Mutations in a minibinder against Norphogenetic protein

The target is Norphogenetic protein from Escherichia coli.

Target sequence: MLLSLPDVKEREVRDGVLCFRRVAERGTEPKNTNSPEWRAWRWSAHFGLCEDENEIASGNSAYGALNLVFHIGFKHVALVGVDATQEPRVHSGGTPKNLSHLPLLFQSAREQIDVVSCGKMGGIPQMTLKEWLKNT

Starting binder sequence: MKKAREIAILIFSFDEFSERELEDILEALRLLEERLEAGEPDFAAVIDDGRDVNLLLAGPHAKSEDFRREAVASIRRFIRIFERRLEEKKQ

Co-folded model of the target and the binder:
Amino acid sequence: MLLSLPDVKEREVRDGVLCFRRVAERGTEPKNTNSPEWRAWRWSAHFGLCEDENEIASGNSAYGALNLVFHIGFKHVALVGVDATQEPRVHSGGTPKNLSHLPLLFQSAREQIDVVSCGKMGGIPQMTLKEWLKNT
Amino acid sequence: MKKAREIAILIFSFDEFSERELEDILEALRLLEERLEAGEPDFAAVIDDGRDVNLLLAGPHAKSEDFRREAVASIRRFIRIFERRLEEKKQ
Repeated sequence: MLLSLPDVKEREVRDGVLCFRRVAERGTEPKNTNSPEWRAWRWSAHFGLCEDENEIASGNSAYGALNLVFHIGFKHVALVGVDATQEPRVHSGGTPKNLSHLPLLFQSAREQIDVVSCGKMGGIPQMTLKEWLKNT
Repeated sequence: MKKAREIAILIFSFDEFSERELEDILEALRLLEERLEAGEPDFAAVIDDGRDVNLLLAGPHAKSEDFRREAVASIRRFIRIFERRLEEKKQ
């Protein structure tokens, strides 16, 4: 099975590599194109982590990574550097991206996994990583 | 004393990590290094270093000397990356 996250393709080299189907959702386009809901629609986000072990929810690479560790069986997850702002990613050459939909995605996973934010993202519990490590 | 053994840390890099965030990342990576050296299972780190998204996973295979050595080397490489970024922020 091949891991199909965009930045891990170079790790597909041998037998035993696990692959996942990316699950994308298409619903009705929201009216407000400046809303987080529109951004989620624009990126074909699937709300809620995929329970099928062969599937990974679409919408954002950190959210896909959350689905991966959920499949592996981890119970408590801290997000570091996952910000719901228009900040450039290093490997993207500094082009800003609107990530305002991330609170909706991670909120949708809260009943499935204990995920918290240690970054600039609301909508789920927030704390410092040091605080999280001491309490978990 | 019981500690959670099923934790994962997802680190996704932006050019704008604060000095405090970099210090926190380094503390987490050093903790993971210590746990792997001790042979403790059941932790993960997913790290976006700006070129690749990397999964570091400690499970049953982390008890193998070969896998343990490779995982420790990987963690140390990420520690060096984030230490360099922290040093740049302090200048």

Every structure and every effect on binding described here is a computational prediction, not a measurement.

The first variant, A8I, is expected to be a weaker binder than the starting design. A8 sits in the binder's first strand, where its methyl group meets target V69 and F74 and its backbone hydrogen bonds to target H76 and A78. Isoleucine loses these contacts and only grazes target A78 and W132. The binder shifts, and its L10 leaves target A65. A likely reason is that the larger side chain does not fit where the strands pair.

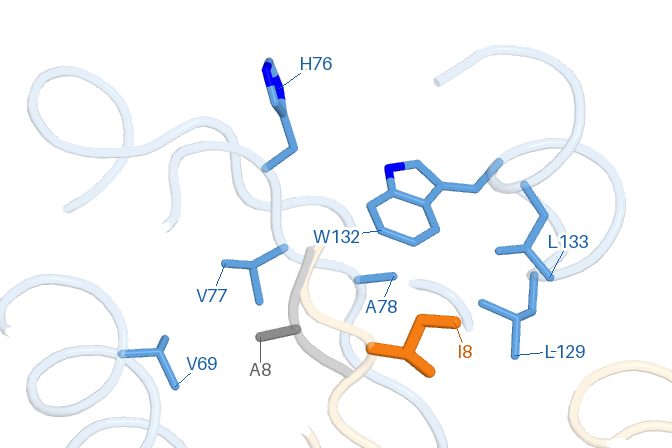
A8I near target V69, H76, A78 and W132, with the old side chain gray, the new one orange and target residues blue. Only one of the repeated predictions is pictured each time, with dashes for its possible hydrogen bonds; the text follows the consensus of the predictions, so the two can differ.

A4L leaves predicted affinity about where it was. In the loop before the first strand, A4 touches target T136, while leucine finds no lasting partner. That contact appears dispensable, and the starting design is kept.

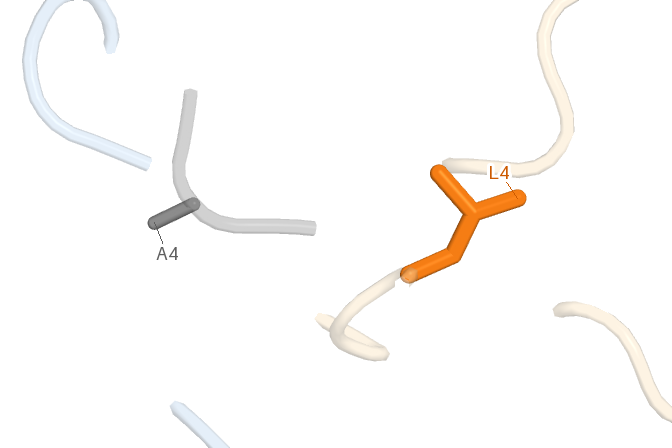
A4L, with the old binder laid onto the new pose and no target residue close enough to draw.

N54Q is also predicted to make little difference and is not adopted. Neither amide side chain at this position in the third strand holds a contact with the target. Elsewhere, binder L31 loses touch with target L133 at no evident cost.

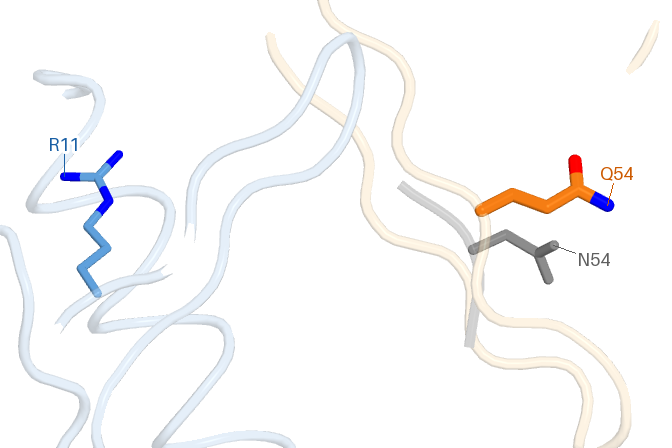
N54Q, shown with target R11.

With V46A, predicted binding is essentially unchanged. Valine in the second strand only brushes target A65 and V69, and alanine gives up even that, while binder A8 picks up target V77. So faint a contact probably contributes little, and the starting design stands.

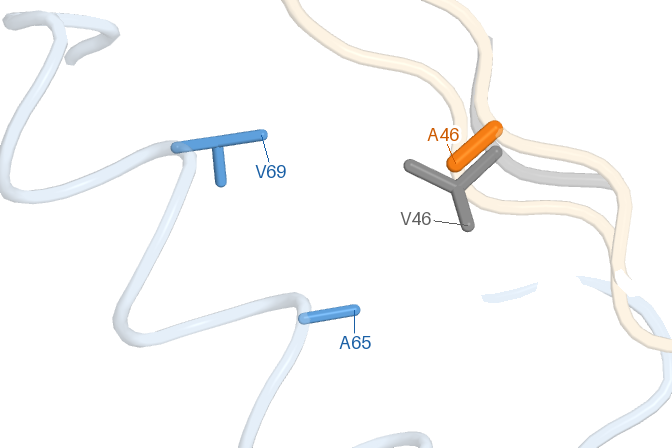
V46A beside target A65 and V69.

F12R is predicted to impair binding. F12, in the loop just after the first strand, lies against target A62 and V82 and makes a backbone hydrogen bond with target V80. Arginine keeps that bond and the V82 contact, but trades A62 for a hydrogen bond to target S61. The polar gain apparently does not repay the loss of an aromatic ring on a nonpolar patch.

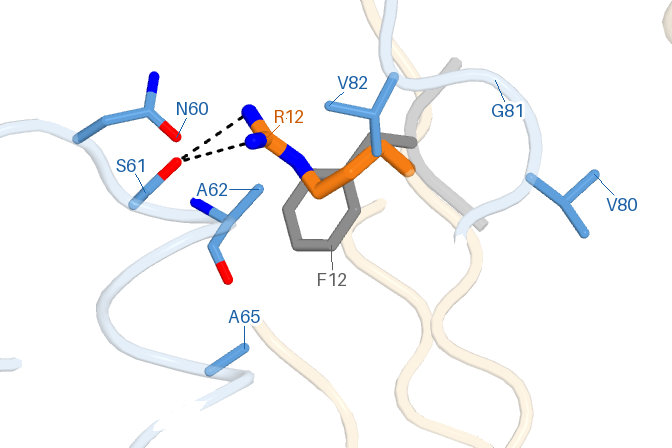
F12R among target S61, A62, V80 and V82.

Predicted affinity falls sharply with L10E. L10, in the first strand, nestles among target A65, L66, V69, V77 and L79, and its backbone pairs with target A78 and V80. With glutamate, the complex cannot be modelled reliably. Burying a carboxylate among hydrophobic side chains is costly, which probably accounts for the result.

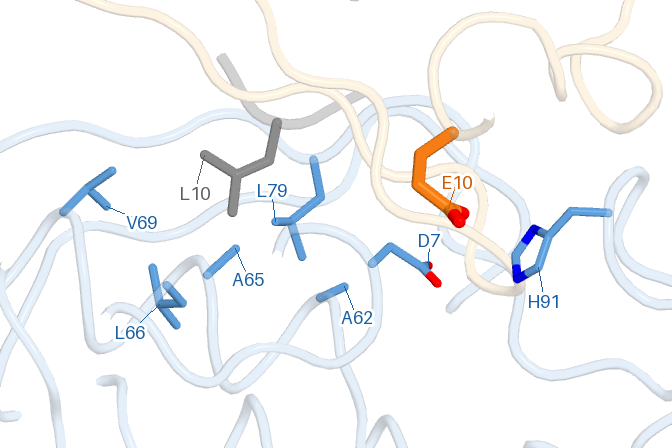
L10E laid onto the earlier design's pose, with target A62, A65, L66, V69 and L79.

The variant combining A8V and F43I is expected to be a weaker binder. Valine preserves the contacts and backbone bonds of A8 and adds target V77. In the second strand, both F43 and its replacement just skim target F74. The contacts do not explain the decline. Crowding at position 8 would agree with A8I, but the two mutations cannot be separated.

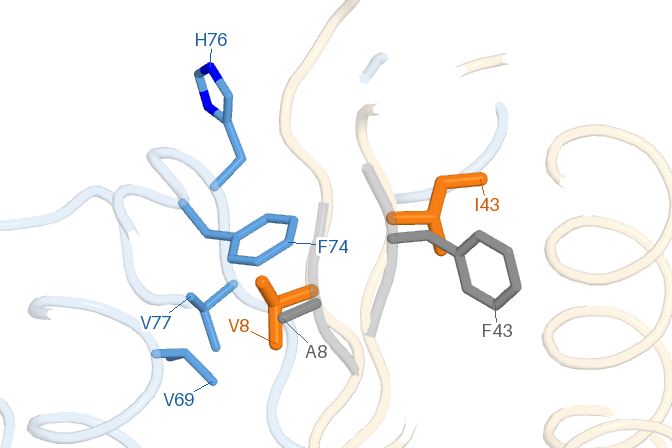
A8V and F43I, with target V69, F74, H76 and V77.

Together, I9S and L10Q are predicted to diminish binding greatly. I9, in the first strand, normally rests against target W132, and L10 fills the hydrophobic site beside target L66 and L79. With both made polar, no dependable binding arrangement emerges. Glutamine may be as poorly suited to that site as glutamate, though serine could share the blame.

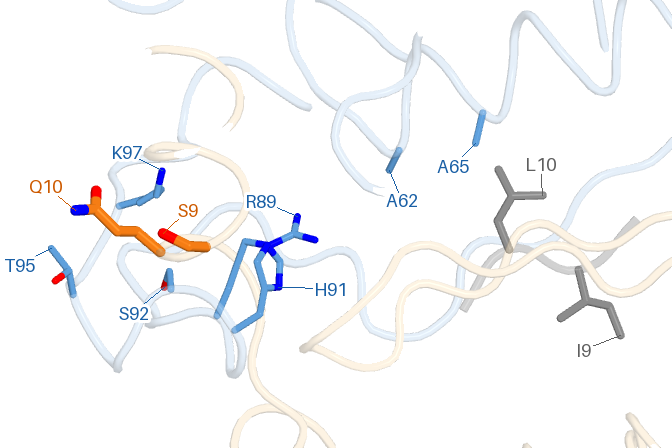
I9S and L10Q laid onto the earlier design's pose, with target A62, A65, R89 and H91.

A8Q brings a steep fall in predicted affinity. The alanine's contacts with target V69 and F74 and its strand pairing give way to a complex too uncertain to interpret. Glutamine is both longer and polar, and either property could be a liability in a snug, nonpolar spot.

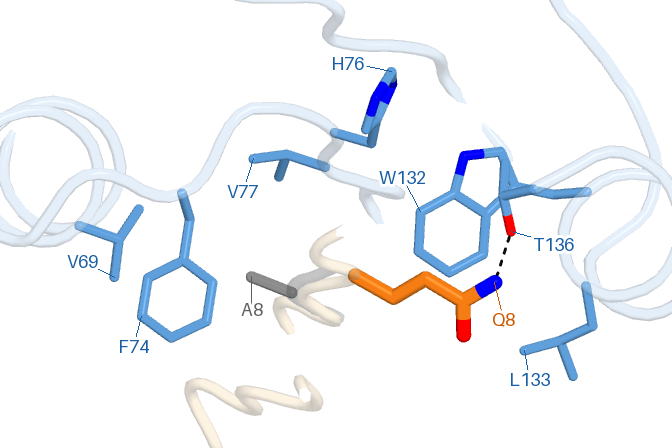
A8Q with target V69, F74, H76, V77 and W132.

F14L is predicted to have little effect on binding. F14, in the loop after the first strand, has only a glancing contact with target G81, and leucine has no persistent one. Although the binder shifts, the ring seems unimportant here. The starting design is still the best design so far.

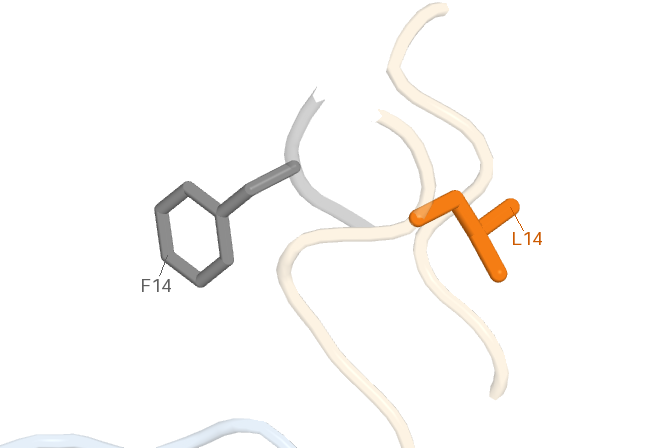
F14L, with the old binder laid onto the new pose and no target residue near enough to show.

The pair E6R and I7L is predicted to boost binding greatly. E6, just before the first strand, lies along target K75 and forms backbone hydrogen bonds with target K75 and H76. Arginine instead hydrogen bonds to the backbone of target G73 and leans on target F74. Within the strand, leucine keeps the contact I7 had with target W132 and also reaches target T136. As the binder shifts, its A8 gains target V77, and its S13 touches target G81 and hydrogen bonds to that residue's backbone.

Removing a negative charge, adding arginine's long reach and reshaping the hydrophobic side chain could each help the strand settle, so neither mutation can take sole credit. Both are carried forward in what is now the best design so far.

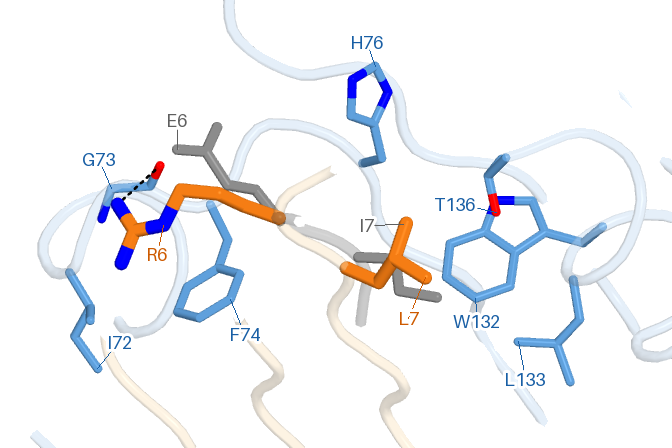
E6R and I7L near target G73, F74, W132 and T136.

On that background, R6E with L7S is expected to give a much weaker binder. Glutamate returns to its earlier contacts with target K75 and H76, giving up G73 and F74. Serine still touches target W132 but not T136. The binder moves, gaining contacts from its K3 to target T136 and its L10 to target V69, but losing those from its R5, A8 and V46 to target T136, V77 and A65, respectively. Serine offers tryptophan little nonpolar surface, which may matter, but its effect is entangled with the charge reversal.

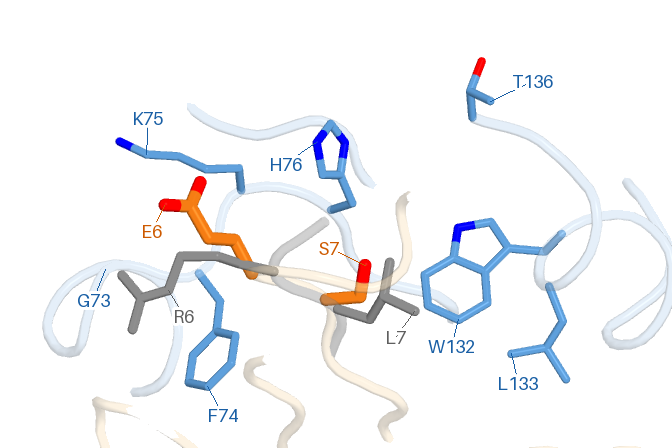
R6E and L7S near target G73, F74, K75, H76, W132 and T136.

A8F is predicted to impair binding severely relative to the best design so far. The ring lies against target W132 and L133 instead of V69, F74 and V77, and the backbone bonds to target H76 and A78 disappear. In the shifted complex, binder R5, L10 and F12 lose target T136, L66 and A65, respectively. Hydrophobicity is evidently not enough at position 8, where bulk seems to disrupt the strand pairing.

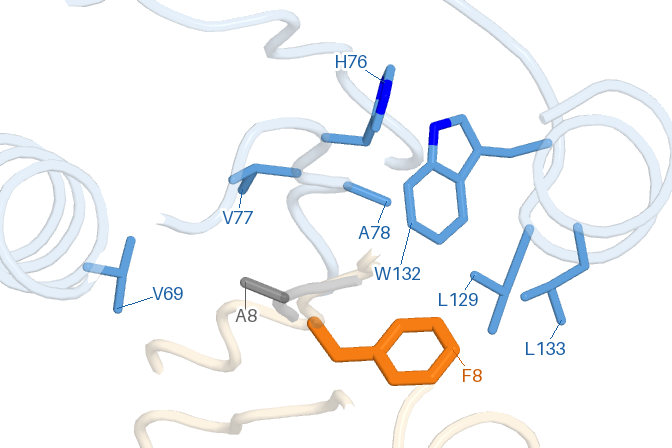
A8F with target V69, H76, A78, W132 and L133.

Predicted affinity falls when L10M is combined with E16G. Methionine keeps leucine's contacts and backbone bonds and adds target V69. Glycine, in the loop after the first strand, exchanges the salt bridge between E16 and target K97 for a backbone hydrogen bond to target R89. The binder shifts so that its R6 and L7 engage target K75 and H76, while its A8 loses target V69 and its S13 loses target G81. The missing salt bridge, a looser loop or methionine's different shape could each be responsible.

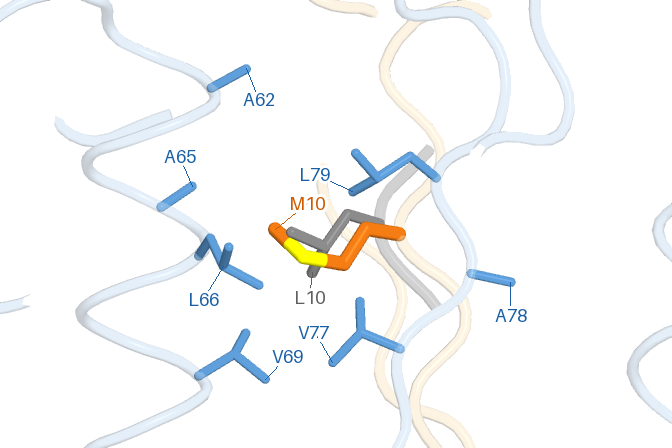
L10M among target A65, L66, V69, V77 and L79.

E21A is expected to make a far weaker binder. E21 lies in the first helix and was near the like-charged target D83 in the starting design, but it has no stable target contact in the best design so far, and neither does alanine. Binder F12 loses target V82, and binder S13 no longer rests against target G81. This hints at an indirect effect on the neighboring loop, though the contacts hardly explain so large a drop.

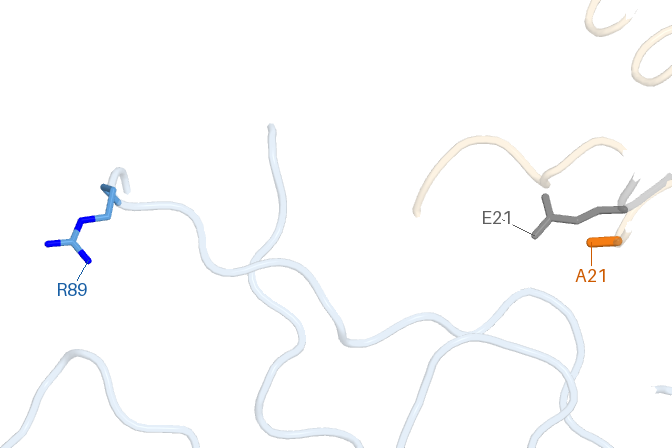
E21A, shown with target R89.

F17L is predicted to improve binding. F17, in the loop leading to the first helix, presses against target V80 and G81, which leucine touches only lightly. The binder shifts, bringing its D24 against target L129, while its A28 and L31 lose target L129 and L133, respectively. A smaller hydrophobic side chain may let the helix settle differently, but the contacts give no clear reason for the gain. F17L joins E6R and I7L in the best design so far.

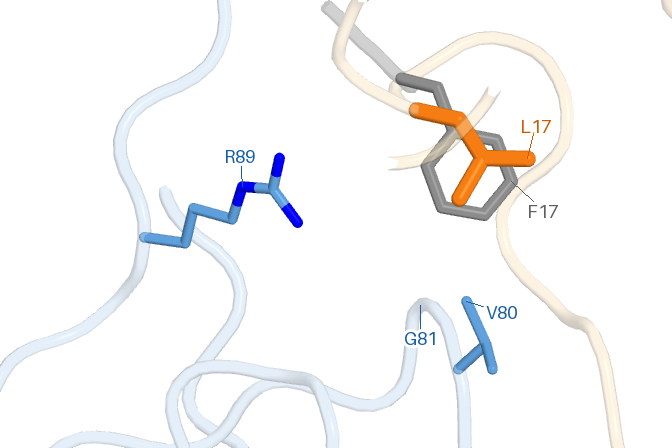
F17L beside target V80, G81 and R89.

Adding A8Y and F12L is predicted to diminish binding drastically, and neither is kept. Beforehand, A8 fits against target V69, F74 and V77, and F12 covers target A62, A65 and V82. Afterward, the binder cannot be placed with any certainty. Tyrosine's bulk is a plausible cause given A8F, but the part played by F12L is unknown.

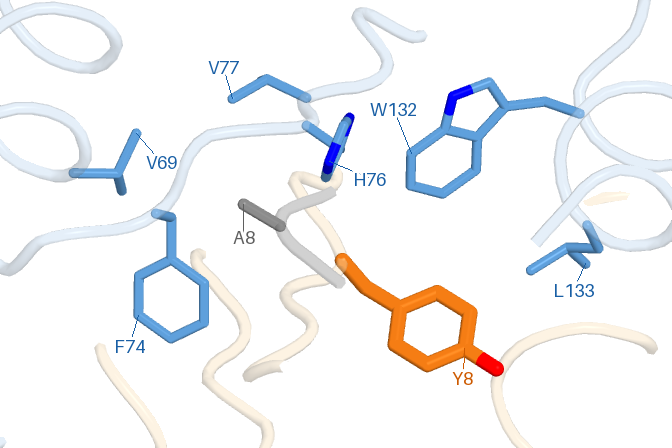
A8Y laid onto the earlier design's pose, with target V69, F74, V77 and W132.

The best design overall carries E6R, I7L and F17L. It is expected to be a much stronger binder than the starting design, and its interface is modelled with confidence.

Final binder sequence: MKKARRLAILIFSFDELSERELEDILEALRLLEERLEAGEPDFAAVIDDGRDVNLLLAGPHAKSEDFRREAVASIRRFIRIFERRLEEKKQ

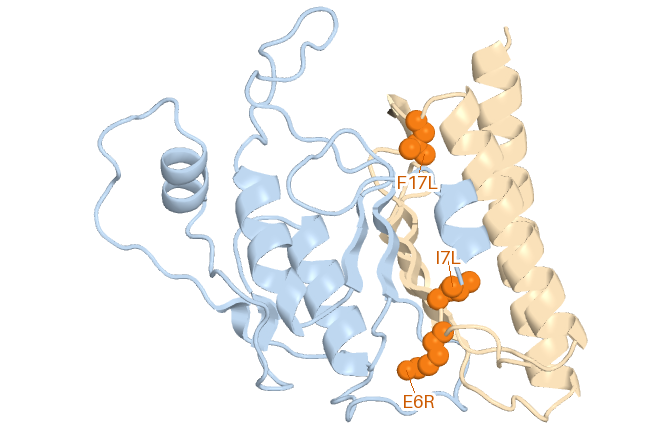
The whole final complex, with the target pale blue, the binder pale orange and side chains that differ from the start as orange spheres.

For this target, the predictions favor a binder strand that pairs with the backbone of target H76, A78 and V80, with side chains matched closely to the nonpolar surface alongside. Alanine is preferred at binder position 8, against target V69, F74 and V77, since every variant with something larger there has lower predicted affinity. Position 10 suits leucine, among target A65, L66, V77 and L79, and charged or polar replacements are best avoided. At position 12, phenylalanine is favored over arginine for covering target A62, A65 and V82.

Around that core, the predictions favor R6 and L7 as a pair, with arginine at target G73 and F74 and leucine beside binder I9 on target W132. They also prefer leucine to phenylalanine at position 17. E21 is worth keeping despite its lack of direct contact, as, more tentatively, is E16. The single substitutions at binder positions 4, 14, 46 and 54 barely alter predicted binding, so these sites look more tolerant than the paired strand.